# Mutational analysis of a minibinder designed against a betaproteobacterial ATPase

The target is an ATPase with chaperone activity from Betaproteobacteria, and the sequence used here may represent a single domain.

Target sequence: MSHDEDLHRDSQVMVPPSFVALYLRPGSSKPTDTRAHIAQRHELCEDMAQMLSEQAATQRAVLSVTEHDVLLRVGRGLLASINVFSPAEARWVLRRLAELLDWPPLPDEALAEEGGAPPA

The binding site is mostly helical. Its nonpolar residues include L44, M48, M51, L52, V62, L63, V70, V74, G77 and L78, interspersed with polar D47, Q55, Q59, D69 and R73. Loops contribute S64, V65, S81, V84 and F85.

The 93-residue minibinder meets this site mainly through its first helix, with a few contacts from its second.

Starting binder: SERRREEEREEREELLEKLEQMYIILLFEYVTLVWKLRRLIAKEDHDHDHDHDHDSHEEDEEAEEEIAEIMMALEELEEMMEILKRMIAELRQ

This is the structural model for those sequences.
Amino acid sequence: MSHDEDLHRDSQVMVPPSFVALYLRPGSSKPTDTRAHIAQRHELCEDMAQMLSEQAATQRAVLSVTEHDVLLRVGRGLLASINVFSPAEARWVLRRLAELLDWPPLPDEALAEEGGAPPA
Amino acid sequence: SERRREEEREEREELLEKLEQMYIILLFEYVTLVWKLRRLIAKEDHDHDHDHDHDSHEEDEEAEEEIAEIMMALEELEEMMEILKRMIAELRQ
């Protein structure tokens, strides 16, 4: 039994291309980490997005802020969790959360402003 | 004029929005800690009724300390979130 086939090399059913891209050097199709580790990171990030979406739905009666404000605050928290998620992973989780909730994603400049990224 | 009631109302609405945003921040931290706790418990423990030999007690102590720290932080977050819910309810009346 080869476990290499569990990752579906020709298909991105388990690990979407957007997540694999986080682990590619510019201009390269060779990942910077093992396929098993990338899949593990994806599972952890997907689990976080799923748990966040469940809590947002559960706390709906308390929340009266806009969808944009929710994503902004969660994004700030994800970016502040540098020991848990890289900045690239944090942005991926936030996009996935918006997809799960069917909300418009945050524009990149909103998180760059909060993440302390240098201006132009 | 002396009629600053609309300004006071706007300030109250701004405070309400800020409290609700703070609640969302705390909720995220709560979920993050639950997520970490689940990973710690799954990594350490779910191995078919393995009750610990003497050799593994050091790893158990480190994990137990981290679990206890997370549980204490969760209790603090729950208390803060409850306080925010009460303040939000009072401002909405």

All structures and effects described here are computed, and none rests on a binding measurement. Each trial mutates the best design so far, called the parent sequence, and is compared with it.

## 1. E20Y and W35V

Binder E20 hydrogen-bonds to target S64 and touches V65. Binder W35 hydrogen-bonds to the backbone of target L44 and lies against L44, D47, M48, M51, V84 and F85. The pair is predicted to be deleterious, and the variant cannot be placed reliably. Valine lacks the indole's broad surface and hydrogen-bond donor, a plausible cost, although E20Y may also contribute.

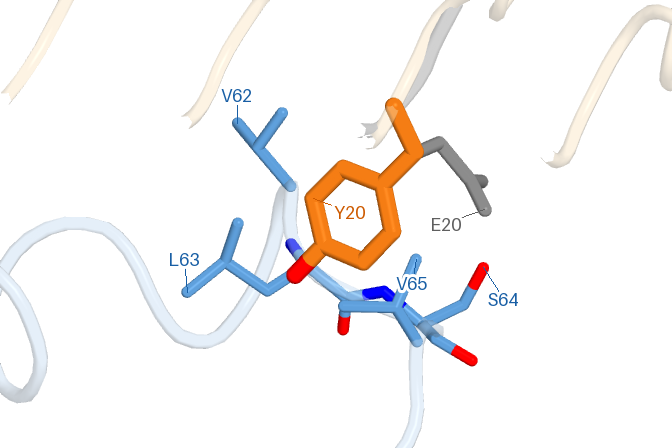
E20Y near target V62, L63, S64 and V65, with the variant overlaid on the parent pose; close-ups show old side chains in gray, new ones in orange and target residues in blue. In every panel, a dashed line is a polar contact in that particular model; the text counts only contacts that most of the models share.

## 2. F28L and R38N

Binder F28 rests on target G77 and L78, while binder R38 forms a salt bridge with D47 and touches M51. Predicted binding is essentially unchanged, and the parent sequence stays. L28 meets target L52 and G77, N38 makes no lasting contact, and binder V31 loses Q55. The salt bridge appears dispensable here, and leucine may preserve enough nonpolar packing.

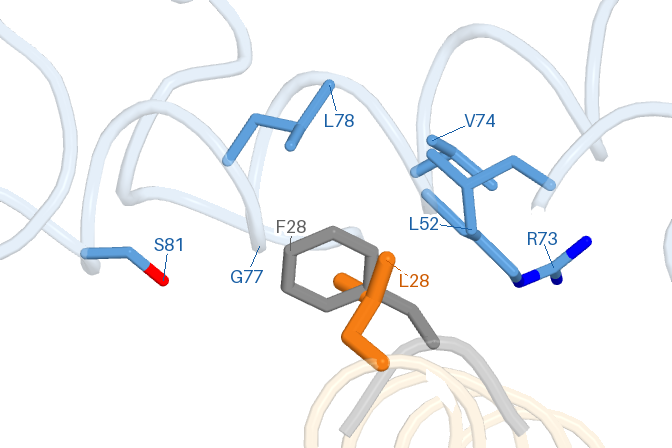
F28L with target L52, R73, V74, G77, L78 and S81.

## 3. Q21A and W35V

Binder Q21 leans on target R73, and binder W35 covers the patch around M48. Predicted affinity is lower, with no dependable binding mode. Suspicion falls on W35V, which is shared with trial 1, but neither trial isolates it.

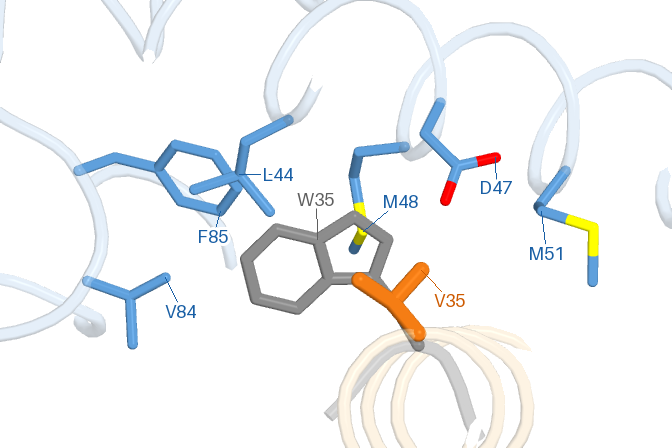
W35V with target L44, D47, M48, M51, V84 and F85.

## 4. T32E and K85N

Binder T32 grazes target M48, and K85, on the binder's second helix, touches target V62. Together the mutations weaken predicted binding and leave the pose uncertain. A charge near M48 or the loss of lysine's long aliphatic stem could be responsible.

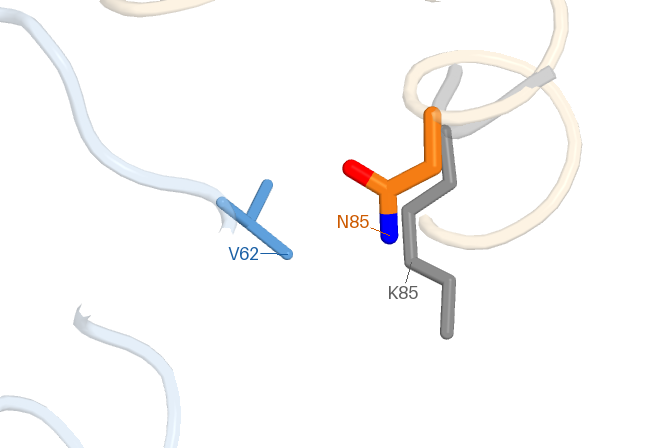
K85N near target V62, with the variant overlaid on the parent pose.

## 5. R92Q

Binder R92, on the second helix, lies against target S64 and hydrogen-bonds to it and to the V62 backbone. The mutation is predicted to be beneficial and enters the parent sequence. Q92 only brushes S64, so the contacts do not explain the gain.

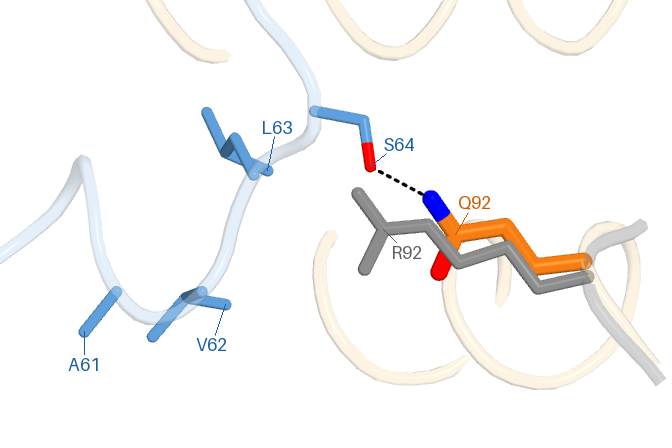
R92Q with target A61, V62, L63 and S64.

## 6. W35V

Binder W35, which spans target L44, D47, M48, M51, V84 and F85, is now mutated alone. Predicted affinity is lower. V35 still touches L44, D47 and M48, but loses the other contacts and the hydrogen bond to the L44 backbone. Valine seems too small to bridge from the target helix to the loop.

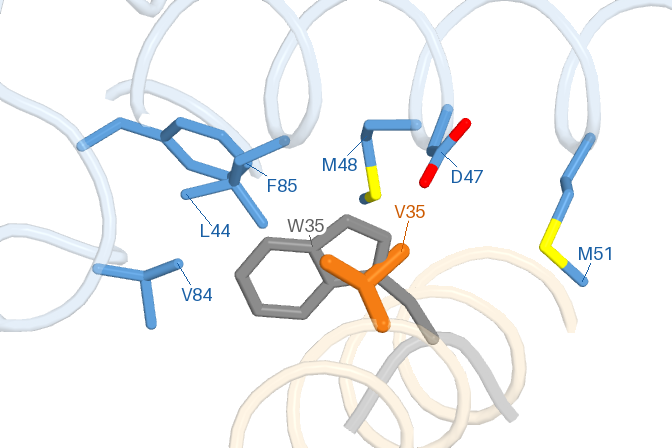
W35V with target L44, D47, M48, M51, V84 and F85.

## 7. Y23S and I25D

Binder Y23 hydrogen-bonds to target Q59 and packs against Q59 and L63, whereas binder I25 has no persistent partner. Predicted binding is stronger, and both mutations are carried forward. S23 keeps the L63 contact, and D25 forms a salt bridge with target R73. This charge pairing is a likely source of the gain, though a contribution from the smaller residue at 23 cannot be excluded.

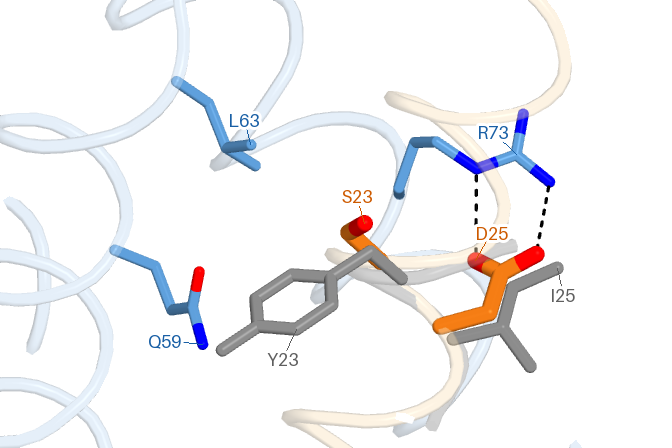
Y23S and I25D with target Q59, L63 and R73.

## 8. W35V

In the updated parent sequence, binder W35 retains its packing and its hydrogen bond to target L44. Valine is again predicted to be deleterious. V35 reaches only D47, M48 and M51. Binder R39 gains a salt bridge with target E43, but binder E20 loses its bond to the S64 backbone and binder F28 loses V74. The tryptophan may therefore help seat the whole helix.

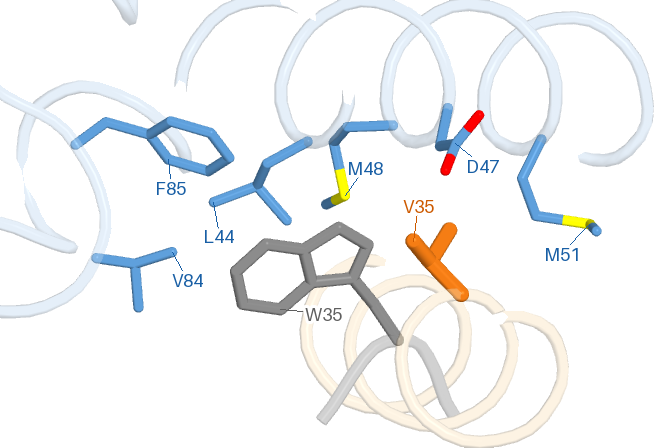
W35V amid target L44, D47, M48, M51, V84 and F85.

## 9. V31F

Binder V31 sits among target M48, M51, L52 and Q55 at the center of the interface. Predicted affinity is much lower, and no trustworthy pose emerges. A space that suits valine probably cannot hold a phenyl ring without pushing the helices apart.

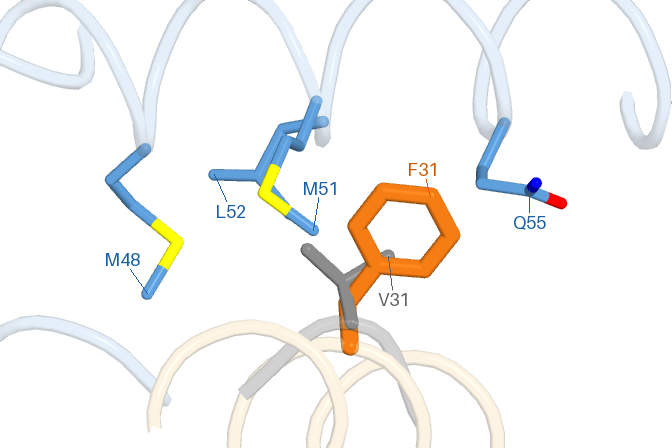
V31F near target M48, M51, L52 and Q55, with the variant overlaid on the parent pose.

## 10. I24L and R39Y

Binder I24 contacts target V65, V70 and R73, and binder R39 touches L44. The combination is predicted to be strongly deleterious, with the binder's placement unresolved. Leucine branches differently from isoleucine and may fit poorly, or tyrosine may be awkward beside L44.

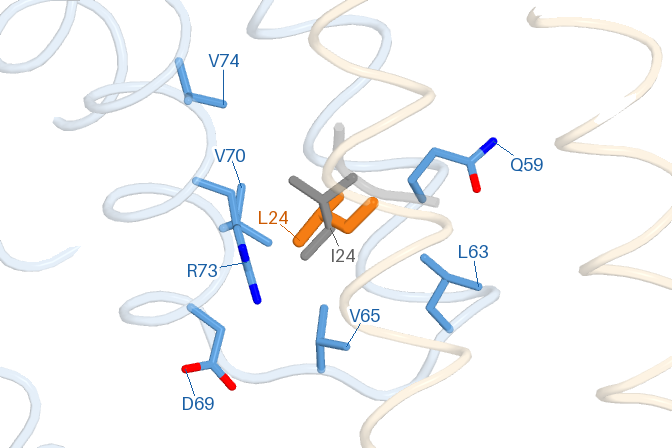
I24L with target Q59, L63, V65, D69, V70, R73 and V74.

## 11. Q21W and I24G

Binder Q21 and I24 both touch target R73, and I24 also meets V65 and V70. Predicted binding is far weaker, and the model settles on no credible pose. Glycine removes a nonpolar side chain and tends to destabilize helices, while tryptophan could crowd R73.

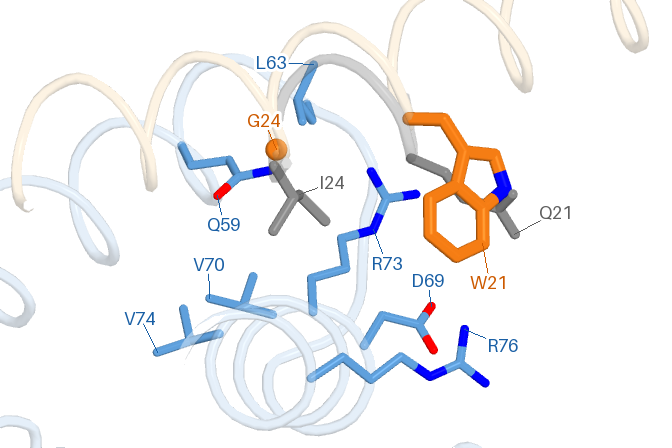
I24G and Q21W with target Q59, L63, D69, V70, R73, V74 and R76.

## 12. D25G and V34W

Binder D25 pairs with target R73, and binder V34 rests on M51. Predicted affinity is lower. The binder shifts, and neither new residue holds a steady contact. Binder E17 takes over the R73 salt bridge, and binder L27 and V31 pick up L52 and D47, respectively, but binder E20, Q21 and I24 all lose contacts. Either the missing aspartate or the added bulk could drive this rearrangement.

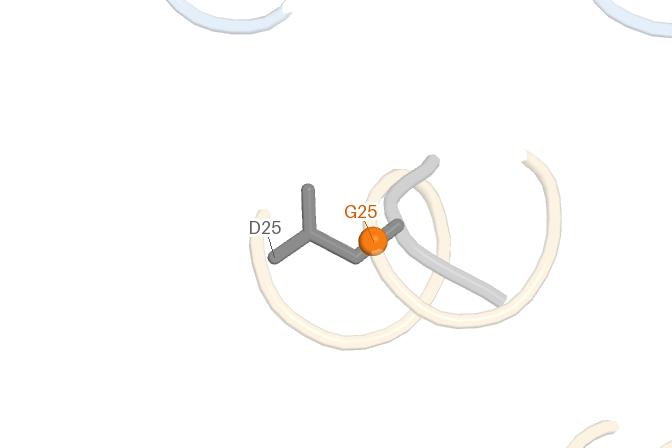
D25G, with the parent binder overlaid on the variant's pose and no target residue near enough to draw.

## 13. F28L and R39W

Binder F28 now packs against target L52, V74, G77 and L78, while binder R39 touches L44. The variant has much weaker predicted binding. L28 loses V74, and W39 scarcely reaches L44. Binder I24 trades V65 for L63, and binder E20 loses its S64 backbone bond. The tolerance of F28L in trial 2 points toward R39W, although the parent sequence has since changed.

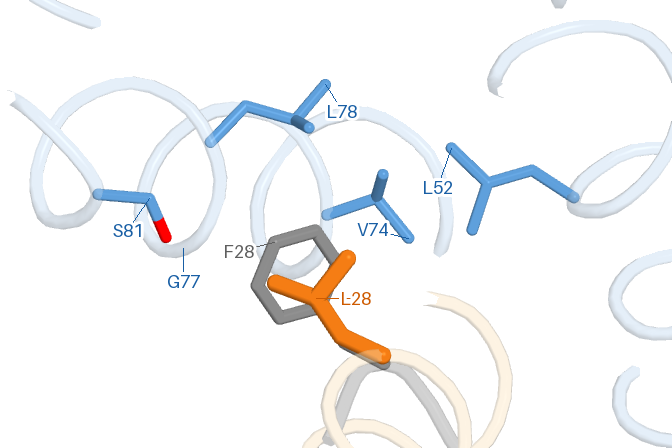
F28L with target L52, V74, G77, L78 and S81.

## 14. V31I and R39E

Binder V31 occupies the space by target M48, M51, L52 and Q55, and binder R39 lies on L44. Predicted affinity falls sharply. The pose shifts, moving I31 onto L44, D47 and M48 and leaving E39 without a stable partner. Binder E20, Q21 and I24 lose contacts, while binder Y30 gains M51 and binder I88 and Q92 gain V62. The extra carbon at 31 may be too much, or nearby target E43 and D47 may repel E39.

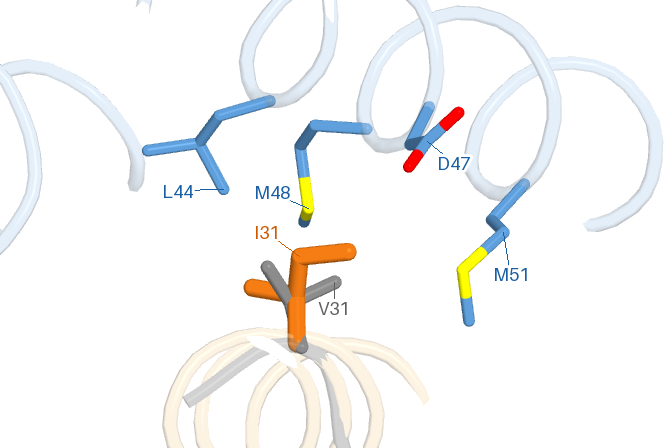
V31I with target L44, D47, M48 and M51, with the parent binder overlaid on the variant's pose.

## 15. V31L and V34L

Binder V31 and V34 both touch target M51, with V31 also meeting M48, L52 and Q55. The pair is predicted to be highly deleterious and yields no reliable pose. Crowding at 31 would agree with trials 9 and 14, though V34L may share the responsibility.

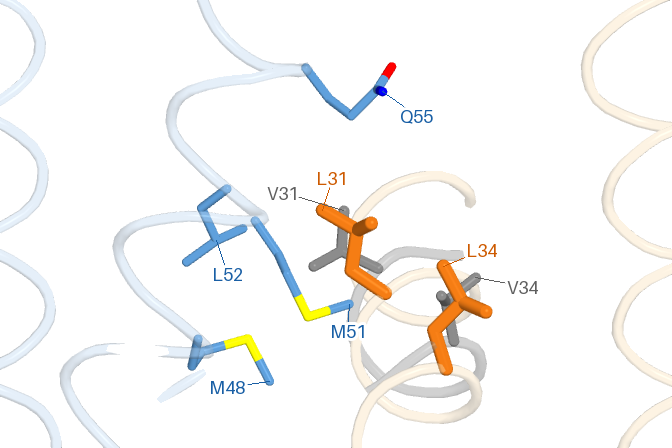
V31L and V34L with target M48, M51, L52 and Q55.

## 16. E20Q and R39H

Binder E20 hydrogen-bonds to the backbone of target S64 and touches S64 and V65, while binder R39 contacts L44. Predicted affinity is higher, and both mutations join the parent sequence. Q20 bonds to the backbones of L63 and S64 and keeps V65. H39 retains L44, and binder K85 regains V62. Unlike glutamate, glutamine can donate hydrogen bonds to backbone carbonyls, which may explain the gain, although its effect is not separated from that of R39H.

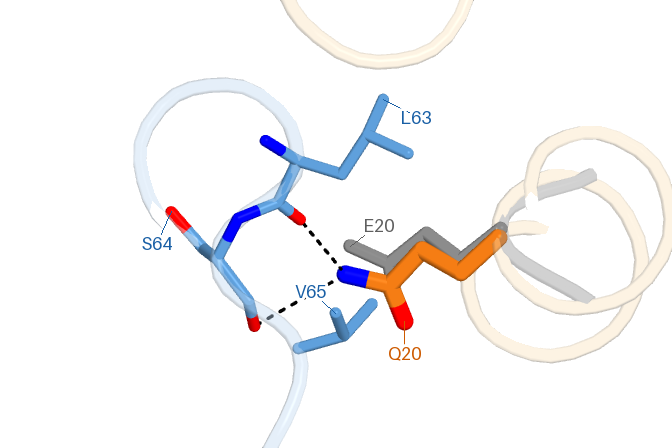
E20Q with target L63, S64 and V65.

## 17. Q92K

Binder Q92 makes only glancing contact with target L63 and S64. The mutation is predicted to be neutral and is not retained. K92 packs against S64, but closer contact at this edge apparently adds little.

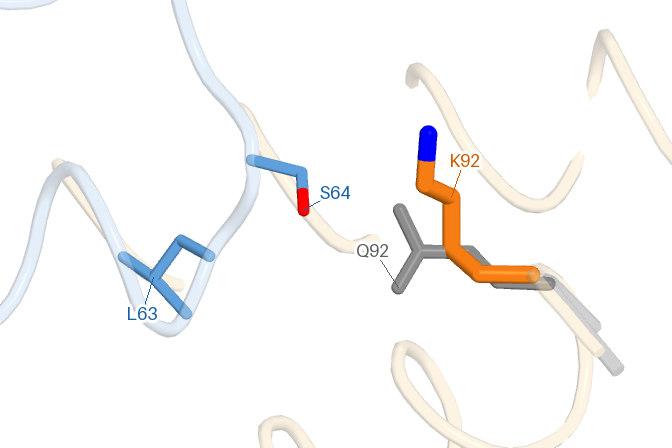
Q92K with target L63 and S64.

## 18. T32E

Binder T32, which lightly touches target M48, is mutated alone. Predicted binding is weaker. E32 gains a hydrogen bond to target S81, but binder F28 loses M48 and V74. The new bond probably fails to offset the disturbed packing and the cost of placing a charge beside nonpolar residues.

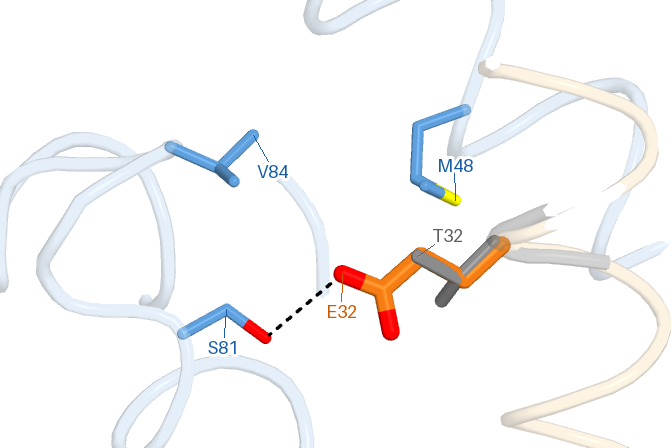
T32E with target M48, S81 and V84.

## The resulting design and what the predictions favor

The best design is that of trial 16, carrying E20Q, Y23S, I25D, R39H and R92Q. Its interface is modelled with confidence, and its predicted binding is far stronger than that of the starting binder.

Final binder: SERRREEEREEREELLEKLQQMSIDLLFEYVTLVWKLRHLIAKEDHDHDHDHDHDSHEEDEEAEEEIAEIMMALEELEEMMEILKRMIAELQQ

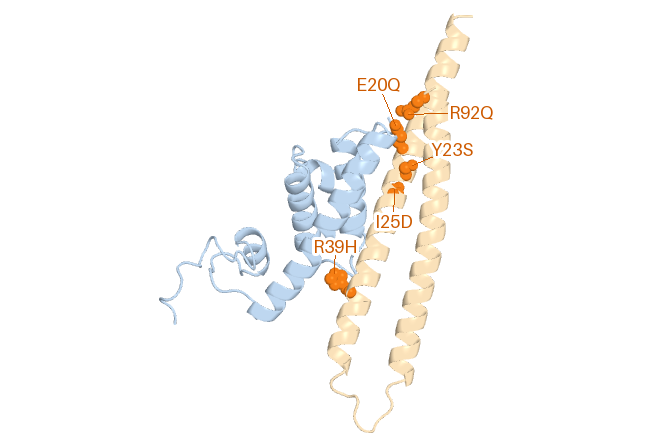
The final complex, with the target in pale blue, the binder in pale orange and side chains that differ from the start as orange spheres.

The predictions favor a binder helix whose nonpolar face matches the target closely in size. The clearest requirements are a large residue at binder 35, where tryptophan covers the patch from target L44 to F85 and donates a backbone hydrogen bond, and a compact valine at 31 against M48, M51 and L52. Binder I24 on target V65 and V70, F28 over G77 and L78, and V34 on M51 extend this face, although these positions were changed only in pairs and leucine at 28 was tolerated once.

At the margins, the favored combinations place an amide at binder 20 beside the target L63–S64 backbone, serine at 23, an acid at 25 facing target R73, and histidine at 39 on L44. Glutamine and lysine serve about equally at 92.

The predictions argue against shrinking binder 35 to valine, enlarging 31 or placing glutamate at 32. With less certainty, they also disfavor glycine at 24 or 25, larger residues at 34, and tyrosine, tryptophan or glutamate at 39. An added polar contact is unlikely to help if it disturbs the central packing.